The target was an XRE-family helix-turn-helix domain of a DNA-binding transcriptional regulator from Staphylococcaceae.

Target sequence: MESFSNSKLKSNLSIILYHFRIEYNLTRKAMASILSISLNALTSIENGKSTPTLETLYKYALNFDTTISKIIERAENYE

Starting antibody Fv, numbered sequentially along each chain: VH: QVQLQESGAEVMKPGASVKISCKATGYTFLDLSMEWMKQRPGGGLEYIGEIITILGTAYYNEKFKGKATFTADTSSNTAYMQLSSLTSEDSAVYYCARLASGGYYWGQGTTLTVSS VL: DIELTQSPATLSVTPGDSVSLSCRASQSVWRDLHWYQQKSHEPPRLLIKYISIRESGIPSRFSGSGSGTDFTLSINSVETEDFGMYFCGQDYGVNVTFGGGTKLEIK

All structures and outcomes were computed rather than measured, with each change judged by how a predictive model rated the interface.

## Mutant 1

VH Tyr59Gln and VL Val94Ala altered two neighbours of target Lys29. The tyrosine lay against it, while the valine made a backbone hydrogen bond to it and touched target Leu39. The mutant ranked worse than the starting design. No reliable pose emerged; both changes may have removed useful nonpolar surface.

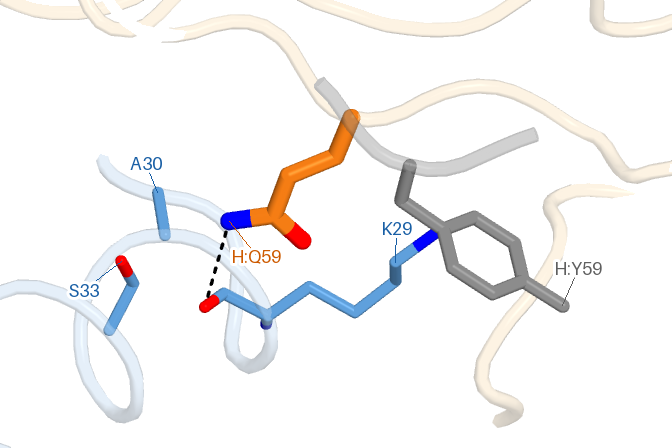
VH Tyr59Gln is shown near target Lys29, Ala30 and Ser33, with the old side chain gray, the new one orange and the target blue. Each close-up shows one of several predicted models, with close polar atoms joined by dashes; only those that persist from model to model count as bonds in the text.

## Mutant 2

VH Glu50Arg replaced a salt bridge partner of target Lys29 that also hydrogen-bonded to target Thr27. It came with VH Leu99Ile, beside that threonine, and VL Tyr50Glu, at a hydrogen bond to target Tyr18. Predicted affinity fell sharply. The model could not place the antibody with confidence, and repulsion between arginine and lysine was one plausible cause.

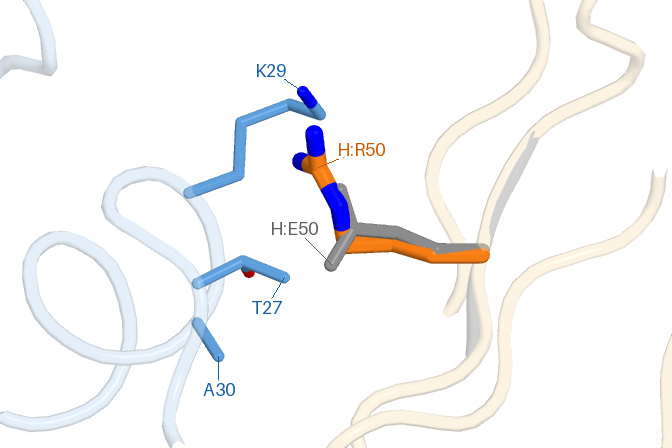
VH Glu50Arg is overlaid on the earlier pose beside target Thr27, Lys29 and Ala30.

## Mutant 3

VH Ile52Val trimmed a CDR-H2 side chain touching target Ala30, and VL Tyr50His shrank the ring against target Tyr18. The mutant scored level with the starting design, which was retained. Valine touched target Ala30 and Ile34, and histidine kept the hydrogen bond to Tyr18 without the packing. Both substitutes preserved part of the original chemistry, perhaps enough despite lost contacts with target Glu46 and Arg28.

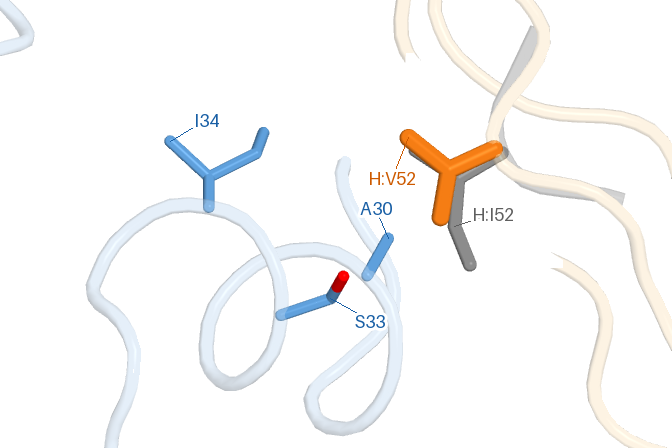
VH Ile52Val is shown with target Ala30, Ser33 and Ile34.

## Mutant 4

This mutant combined VH Leu99Phe, beside target Thr27, VL Asp32Asn, at a salt bridge with target Arg28, and VL Val94Glu, beside target Lys29 and Leu39. It scored below the starting design. Its pose was uncertain, but neutralizing the aspartate or crowding the threonine could have been costly.

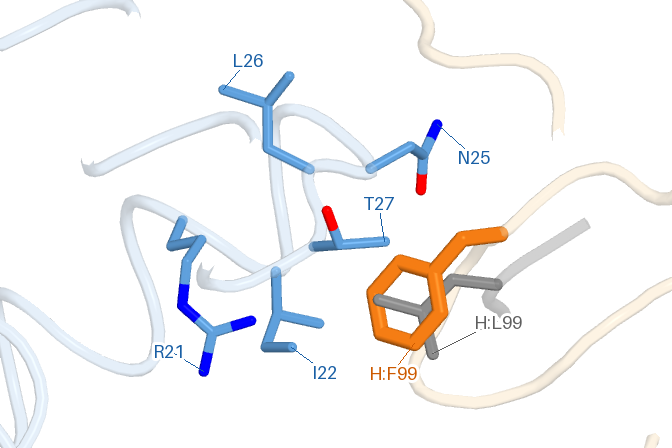
VH Leu99Phe is shown with target Arg21, Ile22, Asn25, Leu26 and Thr27.

## Mutant 5

VH Ala100Ile enlarged a CDR-H3 residue that only grazed Asn25 in a target loop. Predicted affinity rose, and the mutant became the running best. Isoleucine also made only glancing contact, and VL Tyr92 lost a backbone hydrogen bond to target Arg28, so the contacts did not explain the gain.

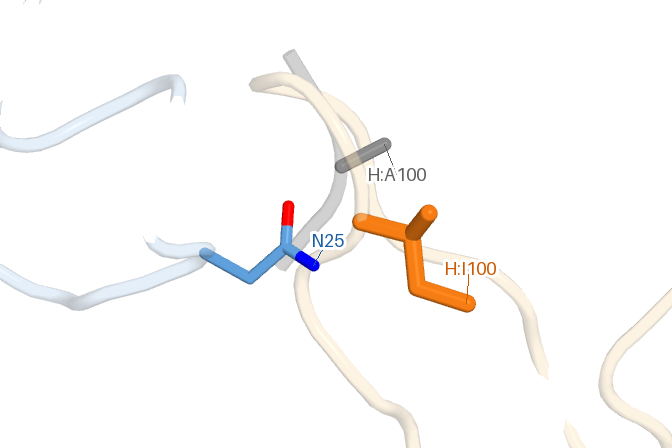
VH Ala100Ile is shown beside target Asn25.

## Mutant 6

VL Tyr92Asp removed a CDR-L3 ring that rested against target Thr43 and hydrogen-bonded to target Asn47. The mutant ranked worse than the running best. Aspartate scarcely reached Thr43, and although VL Arg31 gained a hydrogen bond to the backbone of target Glu46, VL Trp30 lost packing. Spanning this helical surface seemed to need tyrosine's large ring and distant hydroxyl.

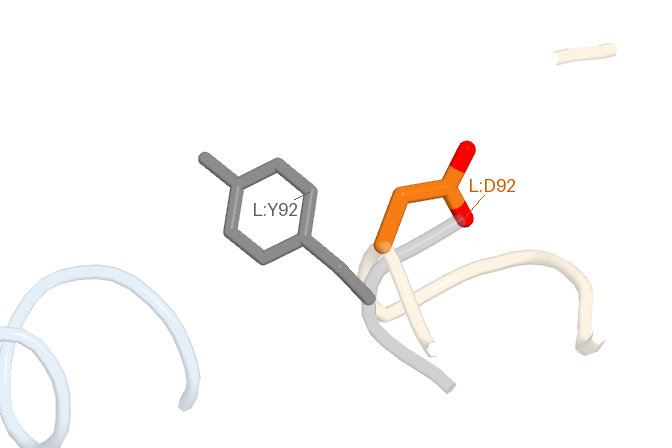
VL Tyr92Asp is shown with the old binder overlaid on the new pose and no target residue close enough to draw.

## Mutant 7

VH Leu32Trp added bulk where leucine brushed target Tyr24 and Leu26, while VL Trp30His reduced a ring contacting target Tyr18, Glu46 and Asn47. The pair scored far below the running best. No dependable pose was found. Histidine may have covered too little surface, or the new tryptophan may not have fitted.

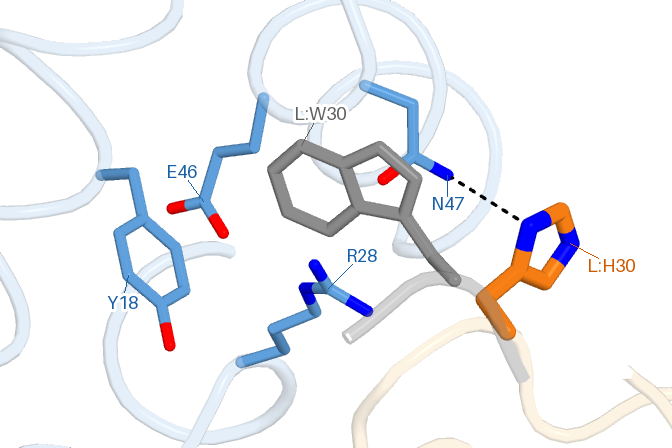
VL Trp30His is shown with target Tyr18, Arg28, Glu46 and Asn47.

## Mutant 8

VH Phe29Ser and VH Asp31Tyr altered CDR-H1 residues with no consistent target contact. VL Val94Glu joined them, again replacing the valine beside target Lys29 and Leu39. This combination ranked better and became the running best. The CDR-H1 positions still made no stable contact, and glutamate kept valine's backbone hydrogen bond and packing. A negative charge near the lysine might have helped, but no salt bridge appeared, and the same change had fared differently with its partners in mutant 4.

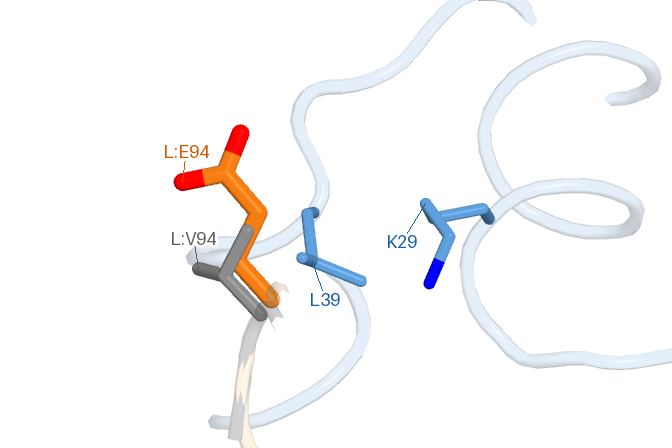
VL Val94Glu is shown with target Lys29 and Leu39.

## Mutant 9

VH Glu50Trp replaced the acid engaging target Thr27 and Lys29, and VL Tyr92Asp again removed the ring at target Thr43 and Asn47. Predicted affinity fell steeply from the running best. The pose was unresolved. Since the VL change alone had cost less on an earlier design, a bulky, uncharged residue at VH 50 probably added to the damage.

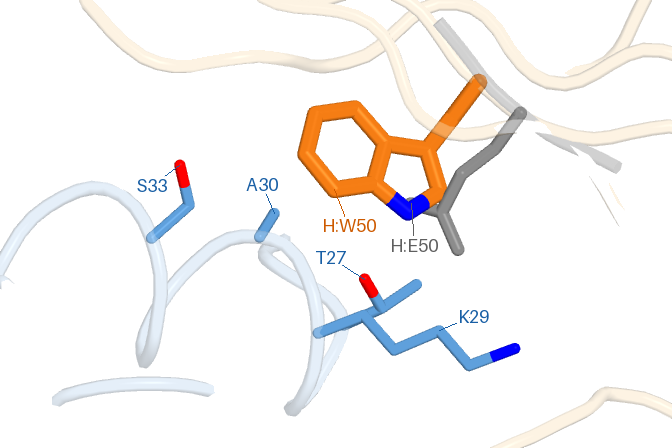
VH Glu50Trp is shown with target Thr27, Lys29, Ala30 and Ser33.

## Mutant 10

VH Leu99Pro changed the residue against target Thr27, and VL Tyr92Glu offered a longer acid in place of the ring at target Thr43 and Asn47. The result scored below the running best. Proline touched target Asn25, Leu26 and Thr27, and glutamate formed a salt bridge with target Arg28. However, hydrogen bonds from VH Tyr47 to target Lys29 and from the VH Ser101 backbone to target Asn25 disappeared. The new contacts apparently could not repay these losses and the missing tyrosine.

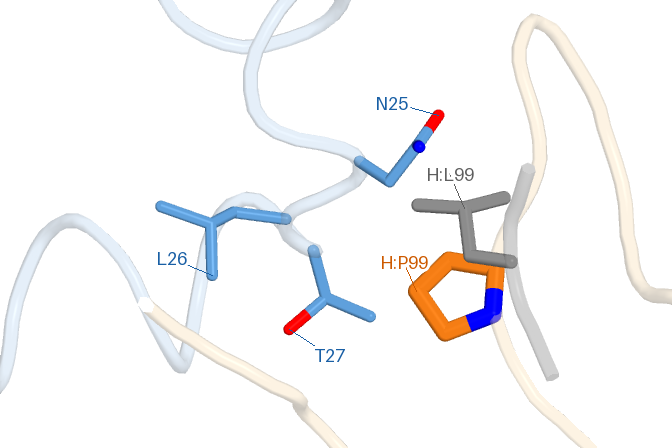
VH Leu99Pro is shown with target Asn25, Leu26 and Thr27.

## Mutant 11

VH Glu50Val and VH Tyr59His changed the salt bridge and ring at target Lys29, while VL Tyr50Leu replaced a ring now lying against target Tyr18 and Ile22. The mutant ranked worse than the running best. Valine and leucine hardly reached the target. Histidine kept its Lys29 contact and hydrogen-bonded to target Ser33, and VL Glu94 took up a salt bridge with Lys29. That substitute pairing seemed insufficient with VH Glu50 gone and the Tyr18 contacts thinned.

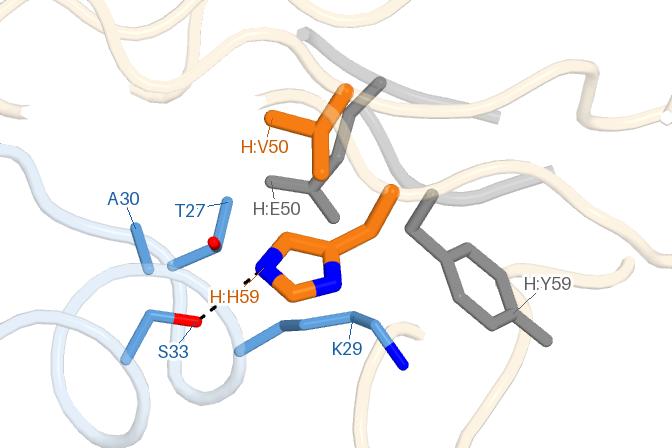
VH Glu50Val and Tyr59His are shown with target Thr27, Lys29, Ala30 and Ser33.

## Mutant 12

VH Leu32Phe enlarged a CDR-H1 side chain that by now rested against target Leu26. Predicted affinity was essentially unchanged, and the running best stood. Phenylalanine kept the contact, while VL Trp30 and Arg31 lost theirs with target Tyr18. Either hydrophobic residue appeared adequate beside the leucine.

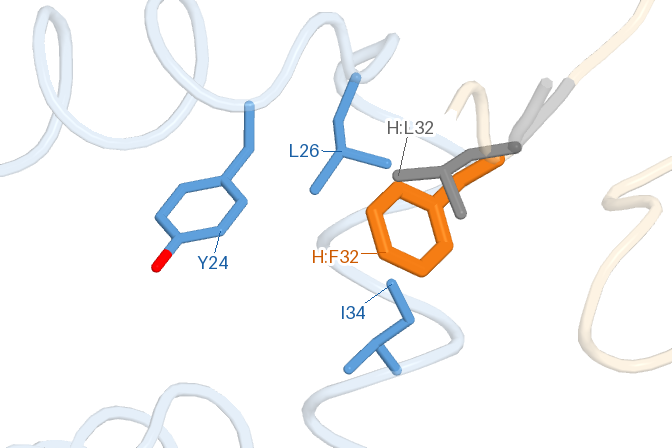
VH Leu32Phe is shown with target Tyr24, Leu26 and Ile34.

## Mutant 13

Three changes fell in CDR-H3: VH Leu99Val against target Thr27, VH Ser101Gly at a backbone hydrogen bond to target Asn25, and VH Tyr104Arg, where the ring skimmed Thr27. The mutant scored above the running best and replaced it. Valine kept the packing, glycine kept the hydrogen bond, which needed no side chain, and arginine made no lasting contact. Smaller residues may have let the two loops fit together better, though no single change could be credited.

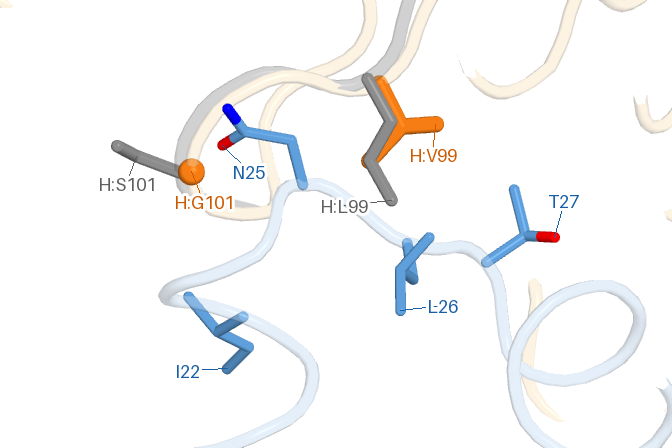
VH Leu99Val and Ser101Gly are shown with target Ile22, Asn25, Leu26 and Thr27.

## Mutant 14

VH Leu32Asp, VH Ile52Phe and VL Arg31Lys changed residues touching target Leu26, Ala30 and Tyr18, respectively. The mutant ranked about even with the running best and was not kept. Aspartate lost its contact, lysine kept the one with Tyr18, and phenylalanine spread across target Lys29, Ala30 and Ser33. VH Tyr31 also reached target Leu26 and Ile34, so gains may have offset the loss.

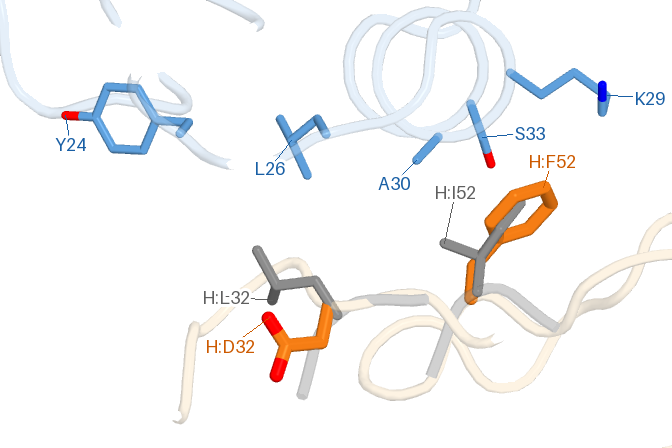
VH Ile52Phe and Leu32Asp are shown with target Tyr24, Leu26, Lys29, Ala30 and Ser33.

## Mutant 15

VL Asp32Ser removed the CDR-L1 carboxylate paired with target Arg28. Relative to the running best, predicted affinity fell. Serine still hydrogen-bonded to the arginine, but without a complementary charge. Together with the asparagine in mutant 4, this single change suggested that a neutral polar group was a poor substitute for the acid.

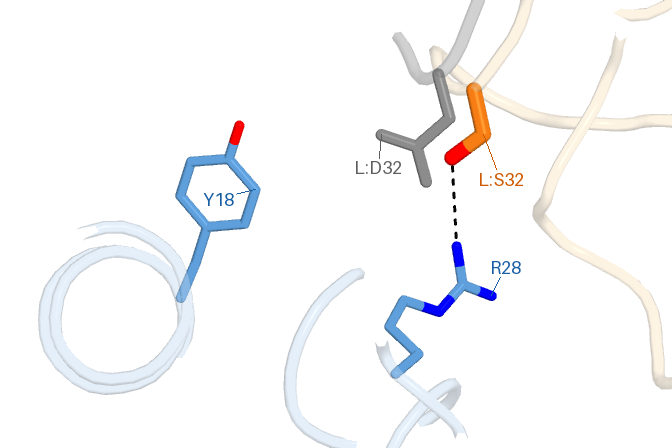
VL Asp32Ser is shown with target Tyr18 and Arg28.

## Mutant 16

VL Arg31Leu and VL Tyr50Met changed two residues against target Tyr18, the second also touching target Ile22. The pair ranked better and became the running best. Both retained their contacts, and VL Asp32 gained a hydrogen bond to Tyr18. Nonpolar side chains plausibly suited this helical patch, with flexible methionine reaching where leucine at VL 50 had not in mutant 11. Removing a positive charge next to VL Asp32 may also have contributed.

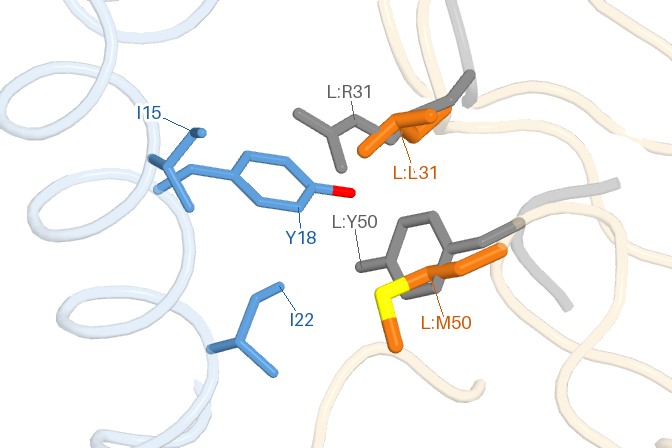
VL Tyr50Met and Arg31Leu are shown with target Ile15, Tyr18 and Ile22.

## Mutant 17

VH Tyr27Glu replaced a residue hydrogen-bonded to target Asn25. Alongside it came VH Ser33Gly, where serine lightly touched target Thr27 and Ala30, and VH Arg98Ser, which had no regular target contact. The mutant scored about the same as the running best and was not carried forward. None of the new residues held a contact, and VH Leu55 lost target Ser33 and Ile34, suggesting that these interactions were of modest importance.

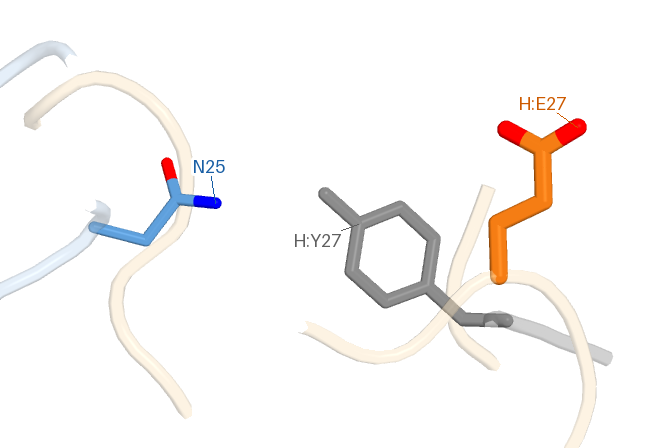
VH Tyr27Glu is shown beside target Asn25.

## What the predictions favored

Mutant 16 was the best design overall, ranking far better than the start with a confidently predicted interface. It carried VH Phe29Ser, Asp31Tyr, Leu99Val, Ala100Ile, Ser101Gly and Tyr104Arg, and VL Arg31Leu, Tyr50Met and Val94Glu.

Final sequence: VH: QVQLQESGAEVMKPGASVKISCKATGYTSLYLSMEWMKQRPGGGLEYIGEIITILGTAYYNEKFKGKATFTADTSSNTAYMQLSSLTSEDSAVYYCARVIGGGRYWGQGTTLTVSS VL: DIELTQSPATLSVTPGDSVSLSCRASQSVWLDLHWYQQKSHEPPRLLIKMISIRESGIPSRFSGSGSGTDFTLSINSVETEDFGMYFCGQDYGENVTFGGGTKLEIK

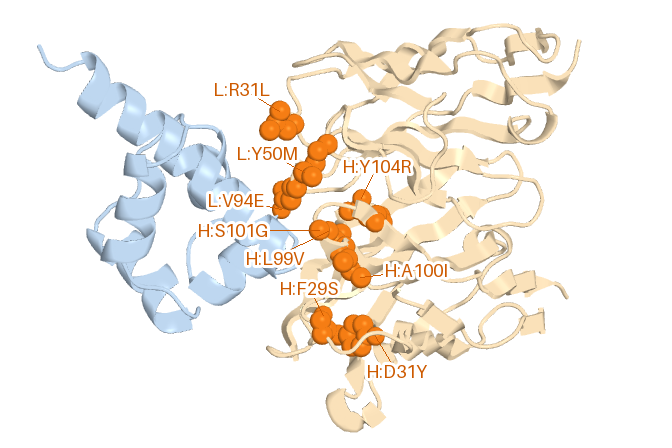
The final complex is shown with the target pale blue, the binder pale orange and the side chains that differ from the start as orange spheres.

The predictions favored an acid opposite each of two adjacent target charges: VL Asp32 for Arg28 and VH Glu50 for Lys29, the latter flanked by VH Tyr47 and Tyr59. They also favored large aromatics, with VL Tyr92 at target Thr43 and Asn47, and VL Trp30 at target Tyr18 and Asn47. Nonpolar VL Leu31 and Met50 suited the patch formed by target Tyr18 and Ile22. Along the target loop at Asn25 and Thr27, the preferred combination was compact valine at VH 99, isoleucine at VH 100 and a backbone hydrogen bond from VH Gly101. VH 32 and 52 tolerated more variety.

The changes to avoid, by these predictions, were neutralizing VL Asp32 and trading VL Tyr92 for an acid. Every mutant that replaced VH Glu50 or VL Trp30 also ranked worse, although those changes were never tested alone.